Q: The target is a bacterial DinB family protein: MDEVLGYFFRQNLWANLQLIDFCRRLRDDQLDSTVPGTMGTIRQILQHILGAEGRYVTGLGGTLPAGAVDERTPWPGFDALEAAARSTGEALIALASERLADRQVERNLGDRSFRVPAKTVLVQAFQHGTDHRSQAQTIITQLGMEPPALDAWAYARAVGEFVEL

The starting nanobody, numbered sequentially along its chain, is: EVQLVESGGGLVQPGGSLTLSCAASGFTFSNAYMAWYRQAPGKKRELVAFITRGEITGYMDSVKGRFTISRDNAKNSVYLQMNSLRAEDTAVYYCAAAERGSVSYSWGQGTLVTVSS

The predicted pose of the binder on its target:
């Protein structure tokens, strides 16, 4: 499938792993911090990012992979979050690489049901991750720390695709 | 240089058992996420089981209760105990490793498991 679309989801997985690794070193009081305008605490944001990925995988017709988490359950710990990020992240990469962009999918999100192209769900999955990681980075900044760099430039550096001139 | 060397594959009858081993070198094994993947002919590679550095495990649904992943950090090895084997378990099995925070996986060469009915 689309090499660029697969690249988006490799970057998404990488960014989740960097954020999880950074947050693993925070104290409980820091992890339970929030700021107005975010969806909750750093814990809640991380769990929501990964729980939503599982729902995007199944909504695209994939099988919920081993290790997926659900944000409606108690905090699973960082090892479980890492495993979830790898499992749903790899599933999203695989789905992004398939010929499904124009295939219609039905979504049932609580009290709403609707139909969209699969490409809309893929774009939403990527945007959702980026949006909520940015919220976590904002909370980290308010704690007086420099948050991890999670953009495409940082990813390109991490994978050896960034050349200083 | 990272190396992962699988062993233990072979031909086995349905209902039989095999133990796969993966010997690892060239990285800090105790910090690594370890996994077994498999790929049957004409199918995509799929995650079979994982074990985190904190020894949290997970399994694909079709192997739960039959397969057990474990690790021995002193021997830099990960294992997959496969019991009650079925024809659909026939595949090349790959050991995979990812260091903390890395999206880059290292892969073994694979070991063939054939379950013949």
């Amino acid at each position: 499938m689309d090499e660029v679309l697969g690249y988006f989801f490799r970057q998404n997985l990488w960014a989740n792993l960097q954020l999880i690794d950074f947050c693993r070193r925070l104290r409980d009081d820091q992890l339970d911090s929030t700021v107005p305008g975010t969806m909750g605490t750093i814990r809640q944001i991380l769990q929501h990012i990964l729980g939503a990925e599982g729902r995007y995988v199944t909504g695209l017709g994939g099988t919920l992979p081993a290790g997926a988490v659900d944000e409606r359950t108690p905090w699973p710990g960082f090892d479980a979050l890492e495993a979830a990020a790898r499992s749903t992240g790899e599933a999203l990469i695989a789905l992004a690489s398939e010929r499904l962009a124009d295939r219609q999918v039905e979504r049932n999100l609580g009290d709403r049901s609707f139909r969209v192209p699969a490409k809309t769900v893929l774009v939403q999955a990527f945007q959702h991750g980026t949006d909520h990681r940015s919220q976590a980075q904002t909370i980290i900044t308010q704690l007086g720390m420099e948050p991890p760099a999670l953009d495409a430039w940082a990813y390109a550096r991490a994978v050896g695709e960034f050349v200083e001139l | 240089e990272v190396q992962l060397v699988e062993s233990g594959g072979g031909l086995v009858q349905p209902g039989g058992s095999l133990t796969l081993s993966c010997a690892a070198s060239g990285f800090t094994f105790s910090n690594a996420y370890m996994a077994w993947y498999r790929q049957a002919p004409g199918k995509k590679r799929e995650l079979v089981a994982f074990i985190t550095r904190g020894e949290i495990t997970g399994y694909m649904d079709s192997v739960k209760g039959r397969f057990t992943i474990s690790r021995d950090n002193a021997k830099n090895s990960v294992y997959l105990q496969m019991n009650s084997l079925r024809a659909e378990d026939t595949a090349v099995y790959y050991c995979a490793a990812a260091e903390r925070g890395s999206v880059s996986y290292s892969w073994g060469q694979g070991t063939l498991v054939t379950v013949s009915s």

A: Every structure and outcome here is a computed prediction, with no experiment to confirm it.

Q: What does methionine in place of the nanobody's Phe50 do?

A: It is predicted to weaken binding. This CDR2 ring rests against the target's Ala66, Gly67 and Ala83, whereas the methionine design has no reliable placement. A flat, rigid ring probably covers these small residues better than a flexible chain.

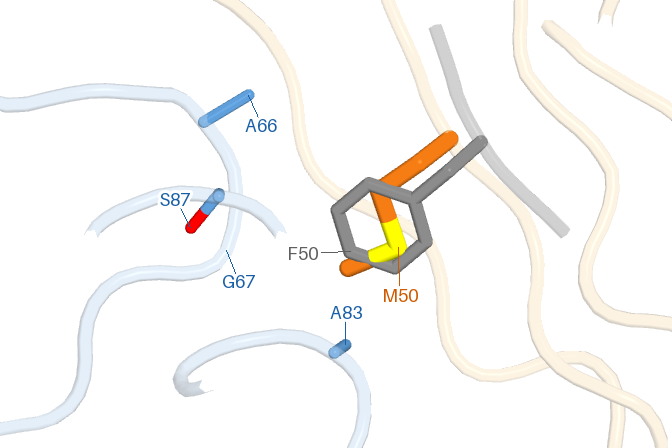
Methionine (orange) in place of Phe50 (gray), with target residues Ala66, Gly67, Ala83 and Ser87 in blue. The close-ups each come from a single predicted structure, whose polar contacts are dashed; a bond that most other predictions lack is treated as absent in the text.

Q: And glycine in place of Val103, in CDR3?

A: The modelled interface deteriorates sharply. Valine nestles against Leu13 and Trp14 on a target helix. Glycine has no side chain to cover that hydrophobic patch, which may be why the nanobody's position becomes uncertain.

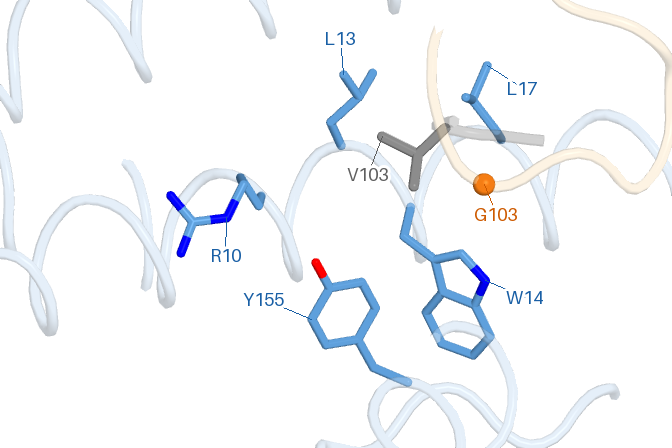
Glycine in place of Val103, overlaid on the earlier pose near target Leu13, Trp14 and Leu17.

Q: What about glutamate in place of Ser102?

A: This mutation is predicted to impair binding. Ser102, in CDR3, makes a backbone hydrogen bond with the target's Arg86. Glutamate might seem a good partner for arginine, but no dependable complex emerges, so perhaps the loop cannot accommodate its length or charge.

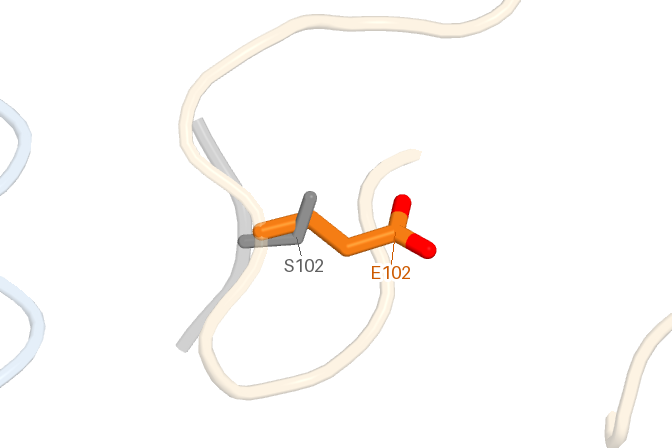
Glutamate in place of Ser102, overlaid on the earlier pose, with no target residue close enough to draw.

Q: How does a design fare with alanine in place of both Tyr33 and Gly54?

A: It is predicted to weaken binding greatly. Tyr33 in CDR1 lies against the target's Ala83 and Arg86, while Gly54 in CDR2 forms a backbone hydrogen bond with target Asp79. The new design cannot be placed with confidence. Losing the ring or restricting the glycine backbone could each be responsible.

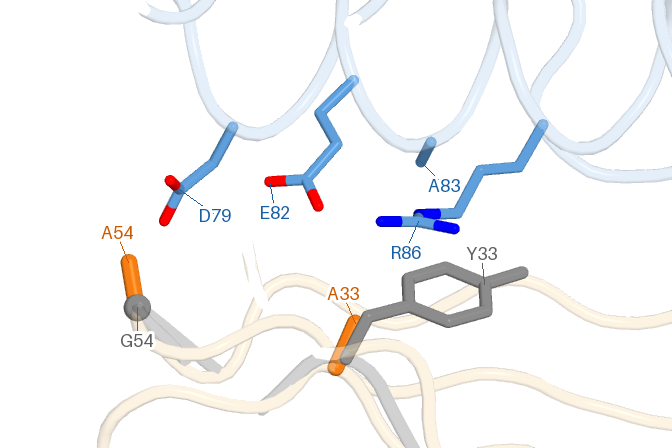
Alanine in place of Tyr33 and Gly54, overlaid on the earlier pose beside target Asp79, Glu82, Ala83 and Arg86.

Q: And valine in place of Phe50, with histidine in place of Gly54?

A: The modelled interface deteriorates badly, leaving no trustworthy arrangement. Valine may be too short to span the target's Ala66, Gly67 and Ala83, and histidine may disturb the backbone bond to its Asp79, but the effects cannot be separated.

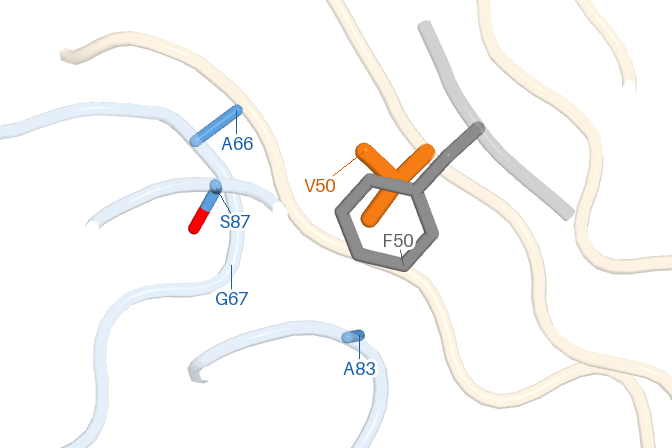
Valine in place of Phe50, with target Ala66, Gly67, Ala83 and Ser87.

Q: What happens with threonine in place of Gly101?

A: The modelled interface improves, and this design becomes the template, the base for further mutations. Glycine's backbone hydrogen bond to target Gln18 gives way to threonine resting against target Asp21. The nanobody's Arg100 also gains a backbone bond to the target's Arg86 and no longer sits near its Arg24. Added contact and less repulsion between positive charges plausibly both help.

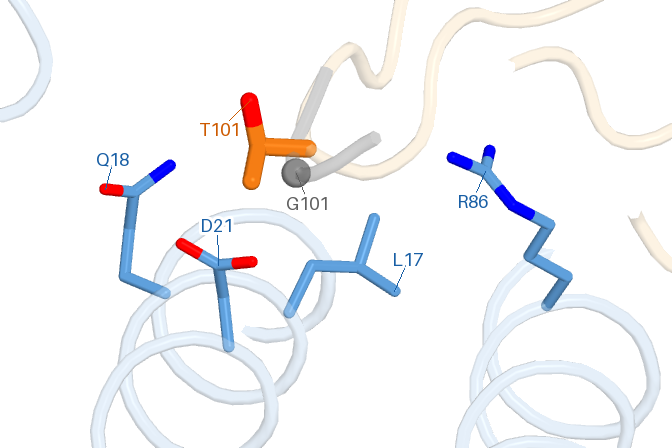
Threonine in place of Gly101, with target Leu17, Gln18, Asp21 and Arg86.

Q: On that template, what does proline in place of Tyr105 do?

A: It is predicted to impair binding severely. This CDR3 tyrosine leans on the target's Glu90, and with proline the docking is unresolved. Proline removes the aromatic ring and constrains the backbone, so loop shape may matter as much as the contact.

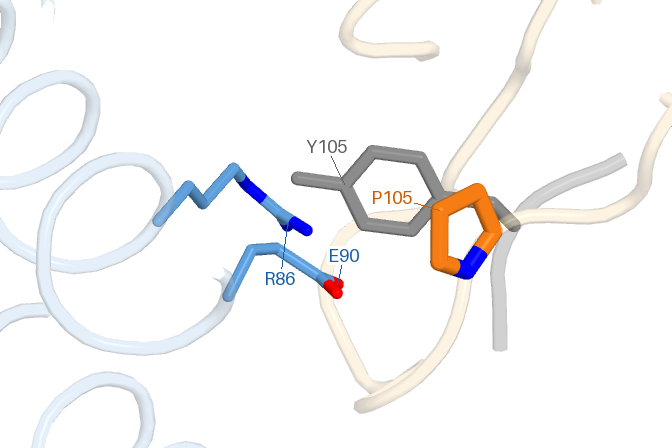
Proline in place of Tyr105, with target Arg86 and Glu90.

Q: What about serine in place of Thr52, in CDR2?

A: The modelled interface deteriorates. Threonine sits against the target's Asp79 and hydrogen-bonds to it, while serine only grazes it, suggesting that the methyl group helps position the hydroxyl. The nanobody's Glu99 also loses its backbone bond to target Arg86. Thr101 in CDR3 gains contact with the target's Leu17 and a hydrogen bond to its Gln18, without making up the difference.

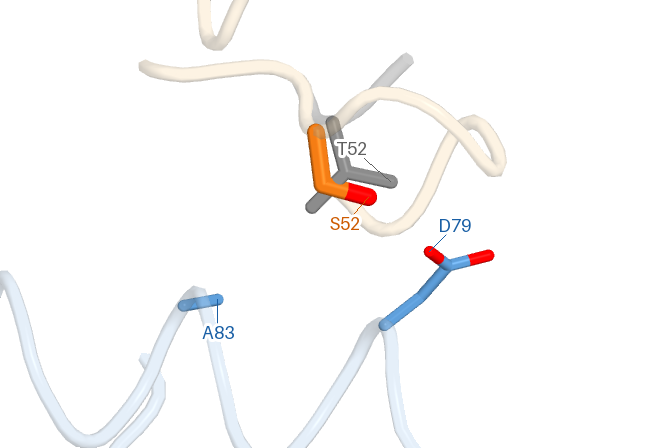
Serine in place of Thr52, with target Asp79 and Ala83.

Q: And glycine in place of Ser102?

A: Predicted binding is essentially unchanged, and the template keeps serine. Glycine preserves the backbone hydrogen bond to target Arg86. Together with the glutamate result, this suggests that the position works through its backbone and suits a small residue.

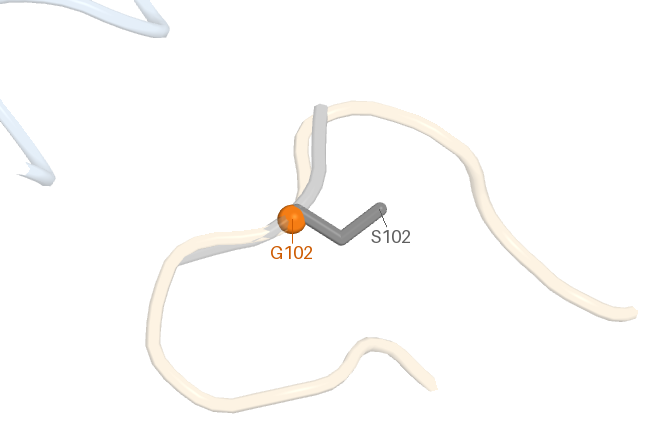
Glycine in place of Ser102, with no target residue near enough to show.

Q: What of alanine in place of Thr101, together with glutamate in place of Ser102?

A: The pair is predicted to weaken binding markedly. In the template, these positions meet the target's Asp21 and Arg86 respectively, but the new design has no clear binding position. Glutamate is already unfavorable alone in the starting design, and trimming threonine may add to the cost.

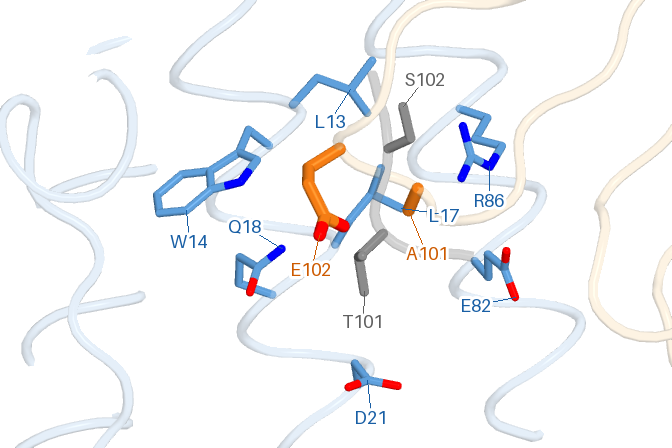
Alanine in place of Thr101 and glutamate in place of Ser102, overlaid on the earlier pose near target Gln18, Asp21 and Arg86.

Q: How does tryptophan in place of Arg100 fare?

A: The modelled interface deteriorates steeply. Tryptophan still touches target Asp21 and keeps the backbone bond to target Arg86, but a hydrogen bond replaces arginine's salt bridge with Asp21. The nanobody's Tyr33 also slips off target Ala83. Lost charge pairing or added bulk may outweigh the relief of removing a positive charge near the target's Arg25.

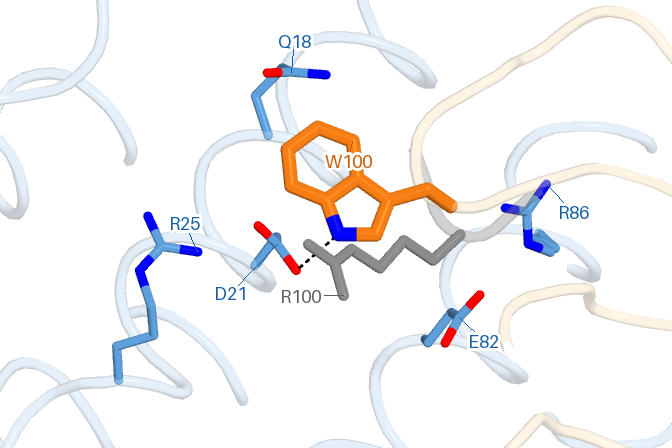
Tryptophan in place of Arg100, with target Gln18, Asp21, Arg25 and Arg86.

Q: And arginine in place of Tyr33, with glycine in place of Val103?

A: This design is predicted to impair binding heavily, and its placement is unreliable. Arginine would bring a like charge toward target Arg86, where tyrosine normally lies. However, stripping valine from the target's Leu13 and Trp14 is very costly by itself, so arginine's share is unknown.

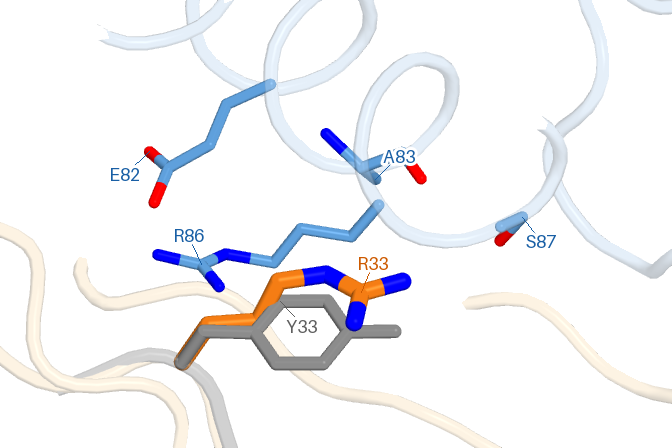
Arginine in place of Tyr33, overlaid on the earlier pose beside target Glu82, Ala83 and Arg86.

Q: What does tryptophan in place of Tyr33 do?

A: It is predicted to weaken binding greatly. Tyrosine fits against the target's Ala83 and Arg86, whereas tryptophan yields no convincing complex. The larger ring may fit poorly against this helix, though there are no new contacts to judge from.

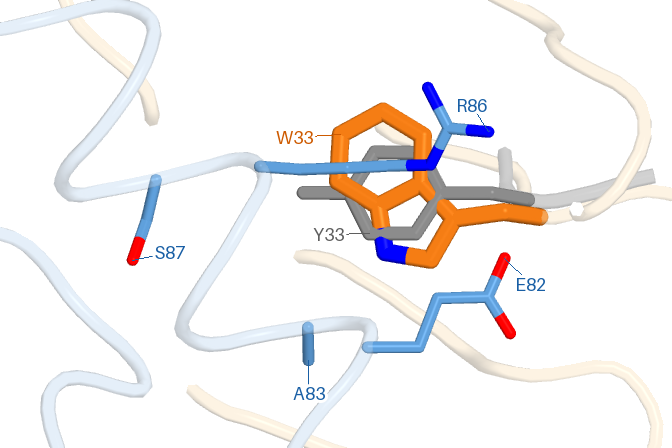
Tryptophan in place of Tyr33, with target Glu82, Ala83, Arg86 and Ser87.

Q: What about valine in place of Ile56, in CDR2?

A: This mutation is predicted to strengthen binding, and it joins Thr101 in the template. Isoleucine touches target Asp79, while valine also reaches neighboring Ala80, perhaps because a shorter side chain lets the loop settle closer. The nanobody's Thr101 gains contact with target Leu17 and a hydrogen bond to target Gln18, but these also appear in the Ser52 design and so may not explain the gain.

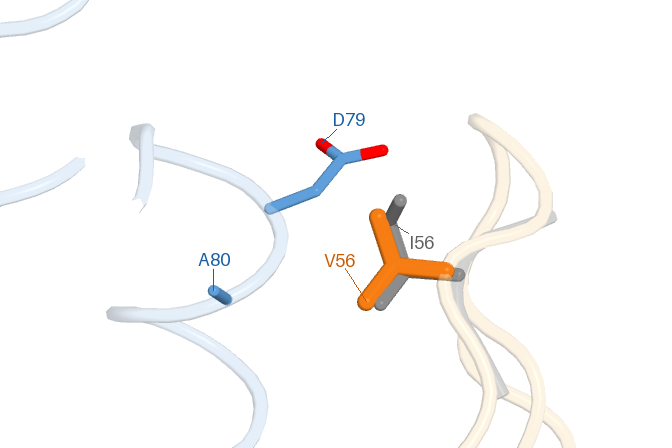
Valine in place of Ile56, with target Asp79 and Ala80.

Q: With Val56 present, how does tryptophan in place of Tyr33 fare?

A: The modelled interface deteriorates, so tyrosine stays. Tryptophan holds on to the target's Arg86 but loses its Ala83, and the nanobody's Val56 parts from target Ala80. Across both templates, tyrosine's size seems the better match.

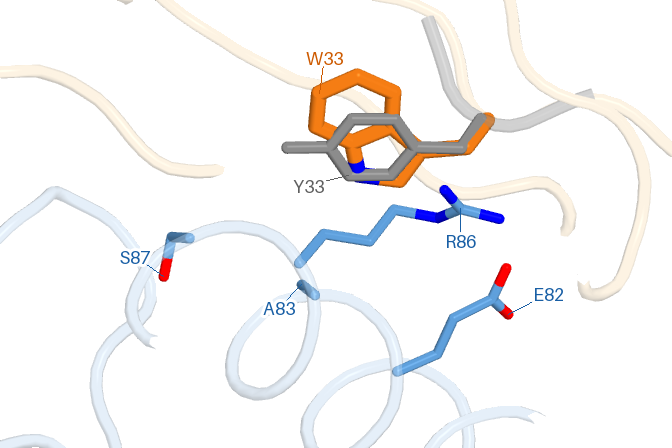
Tryptophan in place of Tyr33, beside target Glu82, Ala83, Arg86 and Ser87.

Q: And leucine in place of Asn31, with serine in place of Arg53?

A: Together they are predicted to improve binding, and both enter the template. Position 31 in CDR1 makes no consistent target contact either way. Arg53 in CDR2 sits near the target's Arg24, whereas serine is uncharged and just brushes its Asp79. Reduced repulsion is plausible, but neither mutation is tested alone.

CDR3 adjusts too. Arg100 gains close contact with target Asp21 and leaves the vicinity of target Arg25. Thr101 loses touch with target Leu17, and its hydrogen bond to target Gln18 becomes a backbone one.

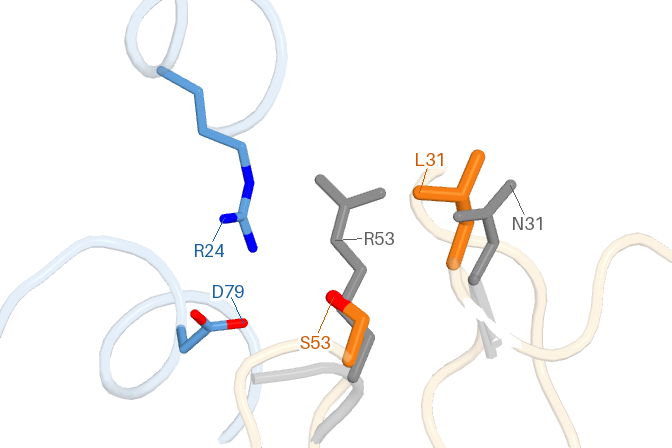
Serine in place of Arg53 and leucine in place of Asn31, with target Arg24 and Asp79.

Q: What happens with arginine in place of Thr52 and tyrosine in place of Val56?

A: The modelled interface deteriorates sharply. Arginine forms a salt bridge with the target's Glu82, but gives up threonine's hydrogen bond to its Asp79 and approaches its Arg24. Tyrosine touches target Asp79 and Ala80, where this template's valine touches only Asp79, and the nanobody's Gly54 loses its backbone bond to that aspartate. The bulkier pair probably disrupts more than its new contacts repay.

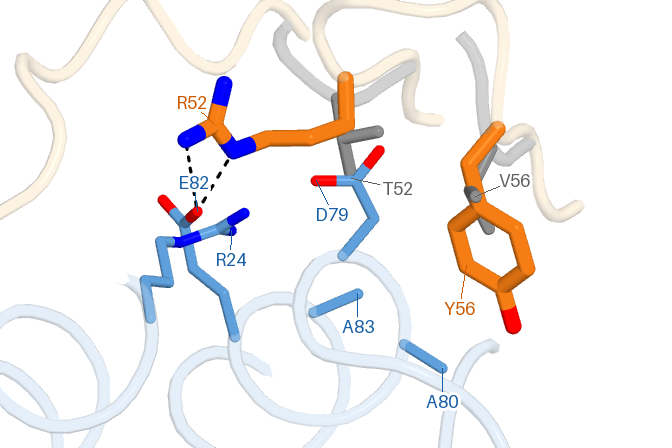
Arginine in place of Thr52 and tyrosine in place of Val56, with target Arg24, Asp79, Ala80 and Glu82.

Q: Which design is best overall?

A: The template carrying Leu31, Ser53, Val56 and Thr101, which is predicted to bind far better than the starting nanobody: EVQLVESGGGLVQPGGSLTLSCAASGFTFSLAYMAWYRQAPGKKRELVAFITSGEVTGYMDSVKGRFTISRDNAKNSVYLQMNSLRAEDTAVYYCAAAERTSVSYSWGQGTLVTVSS

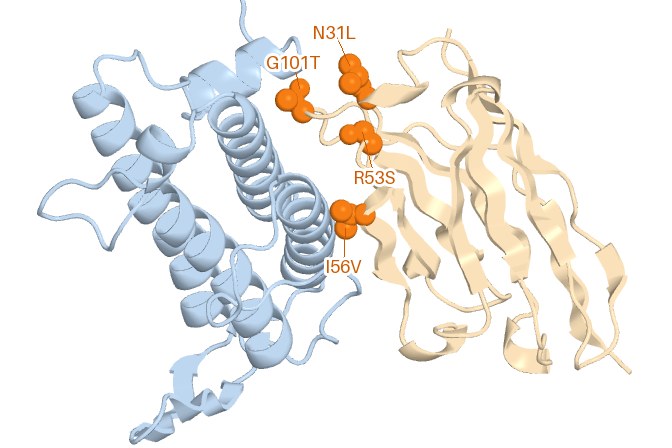
The whole final complex, with the target pale blue, the nanobody pale orange and side chains that differ from the start as orange spheres.

Q: What does this target want from a binder?

A: The predictions favor aromatic rings of the original size, with Tyr33 against target Ala83 and Arg86, and Phe50 over target Ala66, Gly67 and Ala83. Around target Asp79, they favor a compact CDR2, with Thr52 and Gly54 supplying hydrogen bonds and Val56 a small hydrophobic contact. Framework Lys44 pairs with target Glu98, though no mutation tests it.

In CDR3, they favor Arg100 and Thr101 beside target Asp21, serine or glycine at 102, and hydrophobic Val103 against target Leu13 and Trp14, with the loop making backbone bonds to target Arg86. The best design lacks Arg100's salt bridge and has that residue near target Arg24 again, so arginine's shape may count as well as its charge.

The modelled results argue against stripping hydrophobic contacts, tryptophan at 33 or 100, glutamate at 102 and proline at 105. More tentatively, they discourage crowding CDR2 or giving it positive charge near the target's Arg24.